# Fitting a nanobody to an AraC-type domain

An aspartate sits in a target loop, with the starting nanobody's CDR2 gathered around it and a phenylalanine next door. The target is an AraC-type arabinose-binding/dimerisation domain-containing protein from unclassified Betaproteobacteria.

Target sequence: MDNDLKIVRREQSARSRQHRGVLTQVIFECDALEVLRTEMDAGSAFDSLEFGDFSAVHFVIGGTPVFRTQHQSADLMPGDSIIFNDERPYTILNGAPSRSVILSILFKTFVTETRA

Starting nanobody: QVQLVESGGGLVQAGGSLRLSCAASGRTSSIAYMGWFRQAPGKEREFVAAISRSRGRTYYADSVKGRFTISRDNAKNTVYLQMNSLKPEDTAVYYCAAKRGALFDVTTAEAYDYWGQGTQVTVSS

All structures here, and all verdicts on whether a mutation helps, harms or preserves binding, are computed rather than measured. Each design mutates the template, meaning the best sequence so far.

## 1. What does A102Y do in CDR3?

Prediction: A102Y ranks far worse than the starting template. The binder's A102 rests against target F54 and hydrogen-bonds through its backbone to target E34. With tyrosine there, the nanobody cannot be placed reliably, which suggests too little room for a ring.

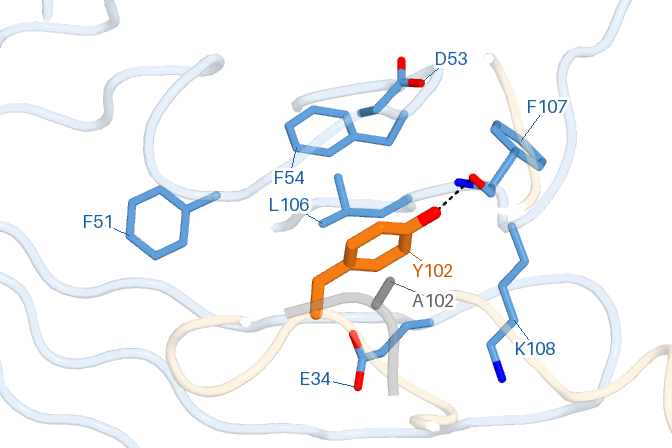
A102Y, with the old side chain in gray, the new one in orange and target residues, including E34 and F54, in blue. In every panel, a dashed line is a polar contact in that particular model; the text counts only contacts that most of the models share.

## 2. How does A102R fare at the same position?

Prediction: A102R greatly reduces predicted binding. Arginine could in principle pair with target E34, but no dependable binding arrangement emerges. Both replacements are much larger than alanine, so size is the likely problem, and the template keeps A102.

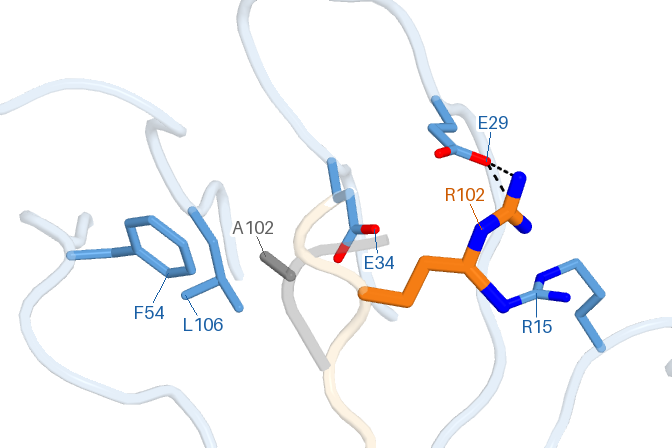
A102R beside target R15, E29, E34 and F54.

## 3. What happens with the smaller side chains of L103A+F104G?

Prediction: Binding is about unchanged in the model, and the template stays. In CDR3, L103 lies against target L36 and F51, and F104 against target R17 and T24. A103 retains F51 and adds a backbone hydrogen bond to target E34, while G104 only grazes the target. New packing of binder S52 against target F54, and of binder A102 against target L106, may offset the losses.

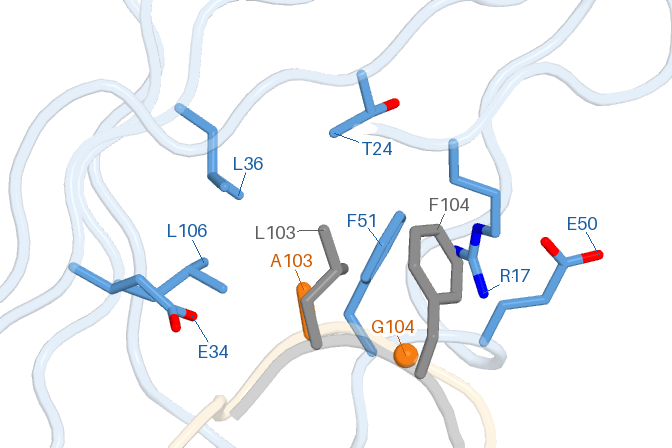
L103A+F104G among target R17, T24, E34, L36 and F51.

## 4. What comes of S29T+G56K, across two loops?

Prediction: The pair is far less likely to bind, by the model. In the template, CDR1's S29 hydrogen-bonds to target D31, and the backbone of CDR2's G56 to target D53. The mutant's placement is too uncertain to show which mutation is responsible.

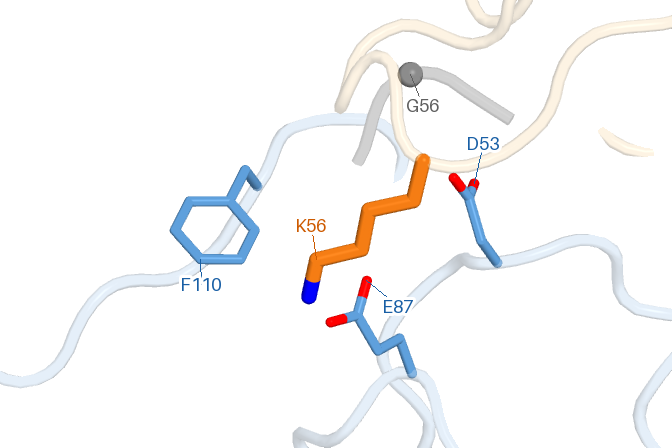
G56K laid onto the template's pose, near target D53, E87 and F110.

## 5. How does CDR2 respond to R57N?

Prediction: R57N ranks far worse. Binder R57 leans against target D53 and also bonds to it through the backbone. Asparagine is shorter and neutral, so lost packing or lost charge near the aspartate could matter, though there is no reliable mutant complex to check.

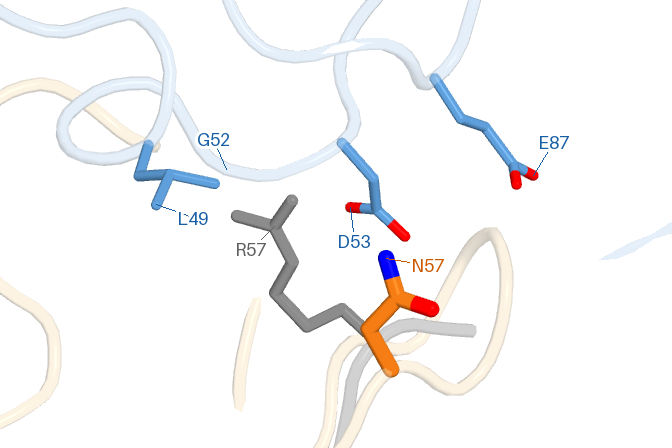
R57N with target L49, G52, D53 and E87.

## 6. What does S29T do alone?

Prediction: S29T leaves predicted binding essentially unchanged and is not carried forward. Serine's hydrogen bond to target D31 gives way to glancing contact with target D31 and T109, so that bond seems dispensable. This points to G56K as the likely trouble in design 4.

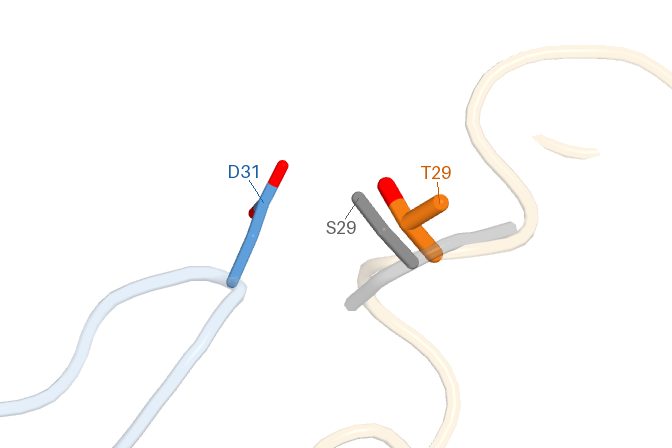
S29T next to target D31.

## 7. What is the effect of an aromatic ring, S54Y?

Prediction: S54Y ranks worse than the template. CDR2's S54 sits against target F54. Tyrosine might be expected to stack with that ring, but the model finds no convincing fit, perhaps because the space suits a small residue.

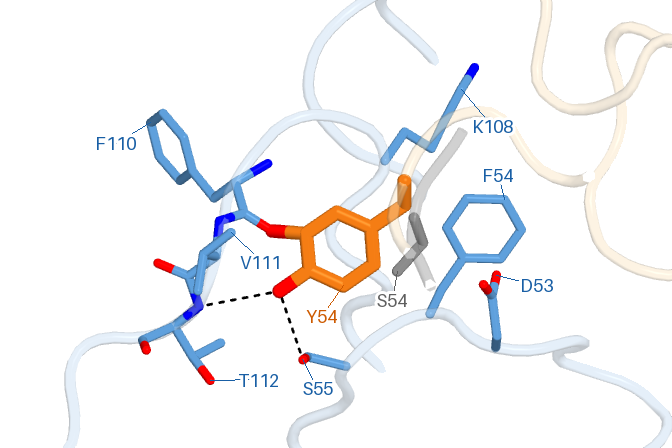
S54Y near target D53, F54, K108 and F110.

## 8. How do S54R+L103Y behave together?

Prediction: Modelled binding is sharply reduced. The mutations enlarge binder S54, beside target F54, and binder L103, beside target L36 and F51. Crowding at position 54 would agree with design 7, but the complex is uncertain and neither mutation is isolated here.

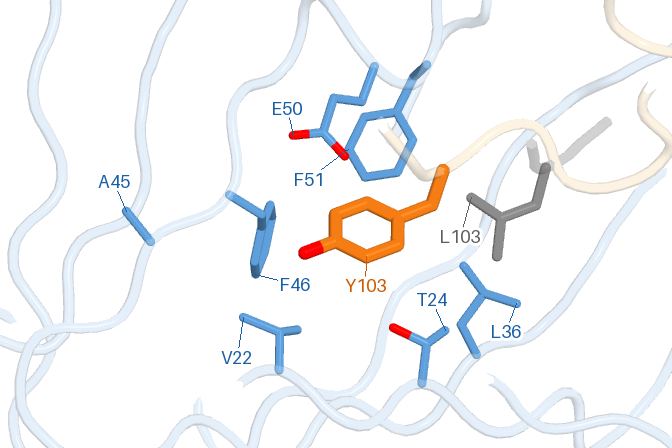
L103Y among target T24, L36, E50 and F51.

## 9. What if S52V+R55L makes CDR2 more hydrophobic?

Prediction: This design ranks far worse. Binder S52 hydrogen-bonds to target D53, and binder R55 to target D53, S55 and N85. Valine and leucine side chains cannot form hydrogen bonds, which may explain why no trustworthy complex appears. Either mutation could be responsible.

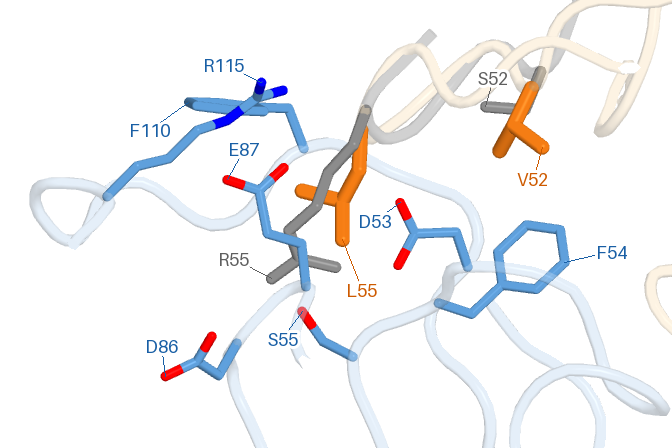
S52V+R55L with target D53, F54, S55 and E87.

## 10. Where does Y33L+R53Q land?

Prediction: Y33L+R53Q falls far below the template. CDR1's Y33 presses against target F54, while CDR2's R53 only brushes target K108. Losing the aromatic contact is a plausible cause, but with paired mutations and an unsettled structure, that remains a guess.

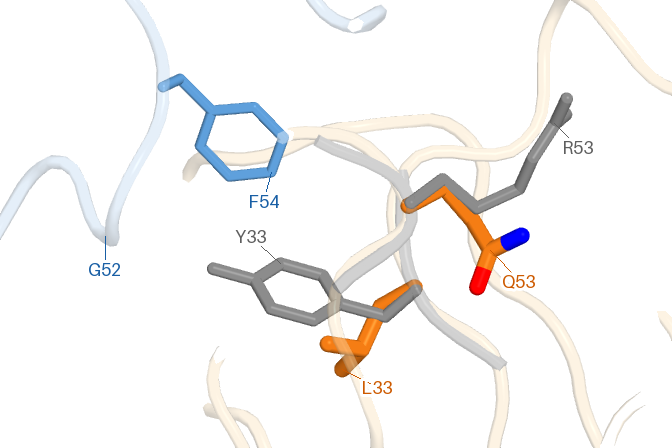
Y33L+R53Q laid onto the template's pose, beside target G52 and F54.

## 11. What does R55L do by itself?

Prediction: R55L alone greatly reduces predicted binding. Besides its hydrogen bonds, binder R55 lies along target D53, D86, E87 and F110, a largely acidic patch that should suit a long, positive side chain. The leucine version has no clear placement, and this mutation could account for design 9 without S52V.

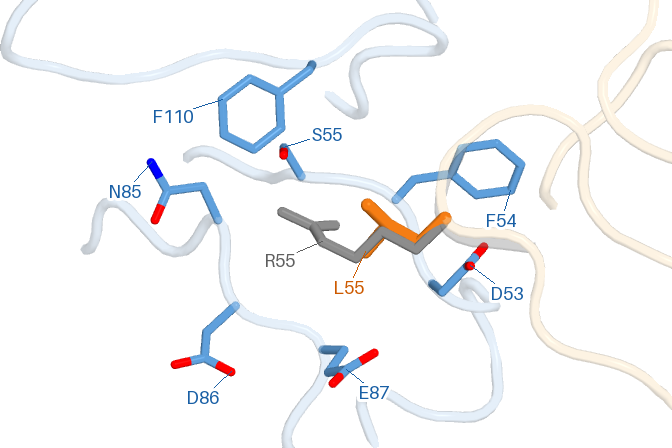
R55L facing target D53, S55, N85, D86 and E87.

## 12. How does the polar pair R55N+Y59H compare?

Prediction: By the model, binding becomes far less likely. Asparagine can hydrogen-bond but lacks the reach and charge that binder R55 brings to the acidic patch. CDR2's Y59 hardly meets target G52, so R55N is the stronger suspect, although the mutant's contacts cannot be read reliably.

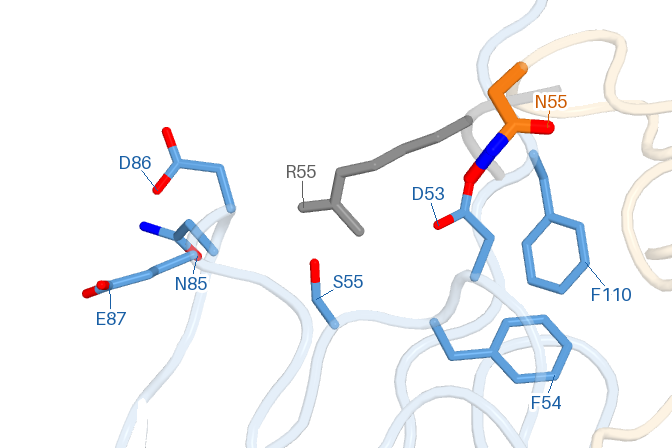
R55N with target D53, S55, N85 and F110.

## 13. What does L103Y+D105E change in CDR3?

Prediction: Modelled binding is improved, and L103Y+D105E becomes the template. Y103 keeps leucine's contacts with target L36 and F51, extends to target R17, T24 and E50, and hydrogen-bonds to T24 and E50. A ring tipped with a hydroxyl seems to suit this partly oily, partly polar surface.

Binder D105 has no steady partner, whereas the longer E105 forms a salt bridge with target R17. Either mutation, or both, may supply the gain. Since Y103 fits here, S54R looks the likelier problem in design 8.

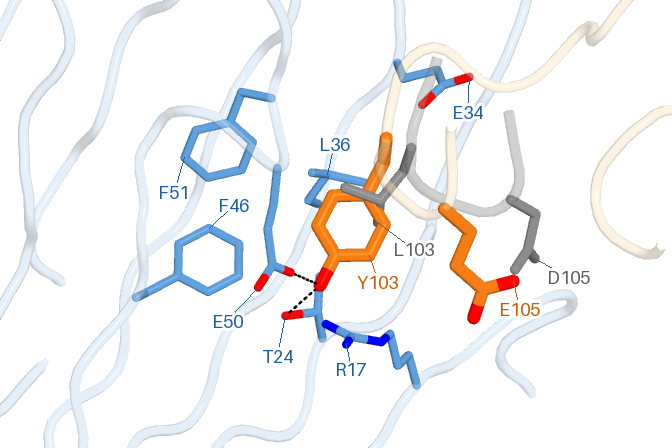
L103Y+D105E among target R17, T24, L36, E50 and F51.

## 14. What follows when S30G removes a CDR1 side chain?

Prediction: S30G ranks better and joins the template. Binder S30 only skims target D31 and K108, but G30 makes a backbone hydrogen bond to K108, possibly thanks to glycine's flexibility. In CDR3, R100 gains packing against target E29 and a salt bridge with target D31, though it also comes close to the like-charged K108.

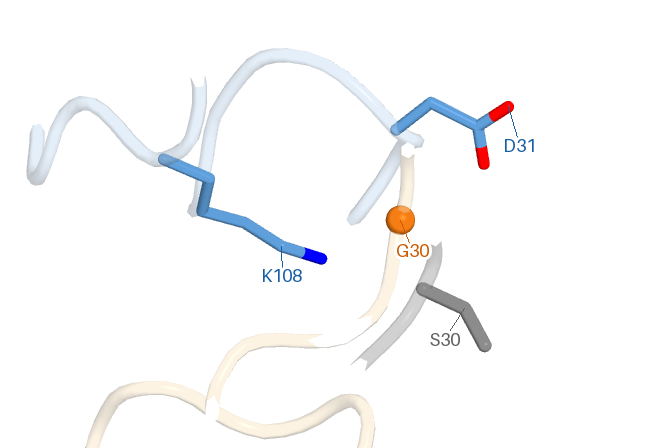
S30G beside target D31 and K108.

## 15. How does R55N fare alone on this template?

Prediction: R55N ranks far worse. Arginine's hydrogen bonds to target D53, S55 and N85 disappear, leaving asparagine in faint contact with D53. Binder S52, S54 and G56 lose their bonds to D53 too, and a new salt bridge from binder R57 to D53 evidently does not compensate. R55 appears to hold its neighbours in position.

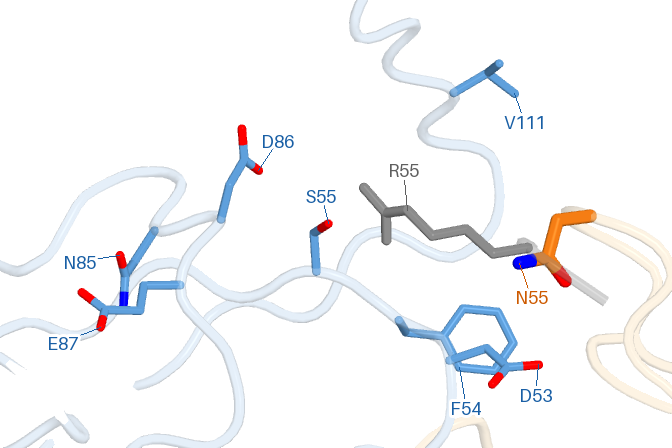
R55N near target D53, S55, N85 and E87.

## 16. What happens when G56Y adds a side chain to CDR2?

Prediction: G56Y strongly reduces predicted binding. Glycine's backbone bond to target D53 is lost, and tyrosine makes only marginal contact with target D53 and E87. Binder S54 and R55 also give up hydrogen bonding to D53, and R55 to target N85. Together with design 4, this suggests that the loop needs glycine's small size or backbone freedom.

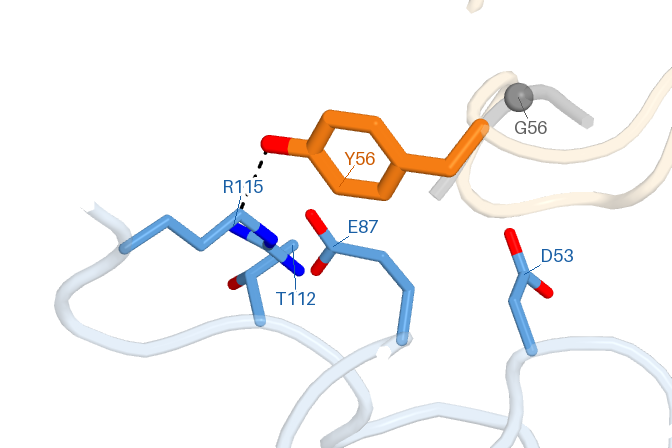
G56Y with target D53, E87, T112 and R115.

## 17. What does the extra hydroxyl of F104Y do?

Prediction: F104Y is more likely to bind, by the model, and is carried forward. In the template, CDR3's F104 rests on target R17. Y104 keeps that contact, settles against target E50 and forms a backbone-to-backbone hydrogen bond with it. That bond does not use the hydroxyl, so the benefit may come from how the loop sits.

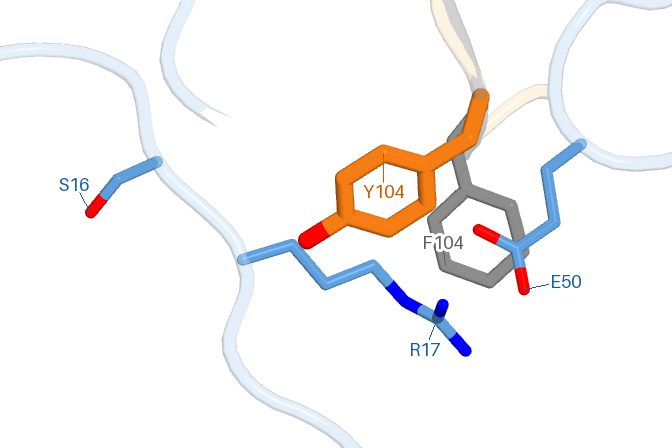
F104Y beside target S16, R17 and E50.

## 18. What is the result of S52Y+R100S?

Prediction: S52Y+R100S ranks far worse, and the template stands. Binder S52 hydrogen-bonds to target D53, while binder R100 forms salt bridges with target E29 and D31 and a backbone bond to target K108. The mutant cannot be positioned with confidence. Crowding in CDR2, lost charge pairing in CDR3, or both could explain it.

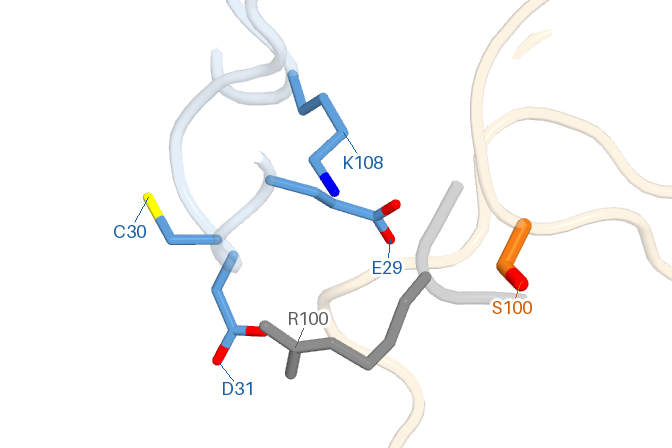
R100S near target E29, C30, D31 and K108.

## What this target wants from a binder

The best design carries S30G+L103Y+F104Y+D105E. It ranks far better than the start, and its interface is predicted with confidence.

Final nanobody: QVQLVESGGGLVQAGGSLRLSCAASGRTSGIAYMGWFRQAPGKEREFVAAISRSRGRTYYADSVKGRFTISRDNAKNTVYLQMNSLKPEDTAVYYCAAKRGAYYEVTTAEAYDYWGQGTQVTVSS

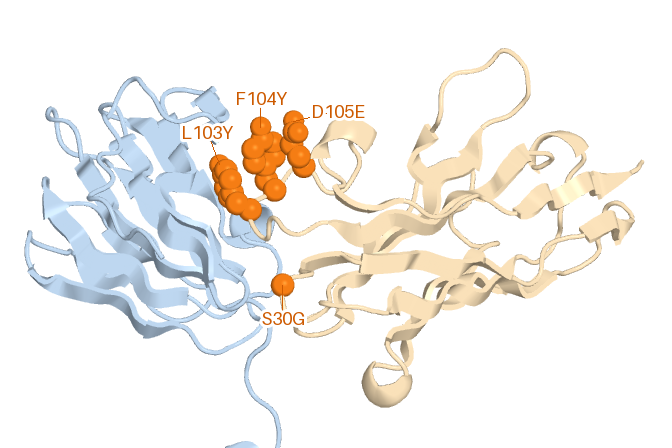
The final complex, with the target in pale blue, the binder in pale orange and side chains that differ from the start as orange spheres.

Around target D53, the predictions favor an intact CDR2 hydrogen-bond network. That means long, positive arginines at binder positions 55 and 57, glycine at 56 and a small serine at 54. Binder S52 belongs to the network too, though it is never mutated alone. Target F54 is cradled by binder A32, Y33, S54 and A102, with small alanine preferred at 102.

On the mixed surface around target R17, L36, E50 and F51, the model favors tyrosines at binder positions 103 and 104, although it tolerates trimming both original side chains. Y103 shares its credit with E105, whose salt bridge is not a steady feature of the final complex. Near target E29, D31 and K108, the favored arrangement is glycine at binder position 30 and, less certainly, arginine at 100.

The changes to avoid, by these predictions, are added bulk at binder positions 54, 56 and 102, and shorter, neutral replacements for R55 or R57.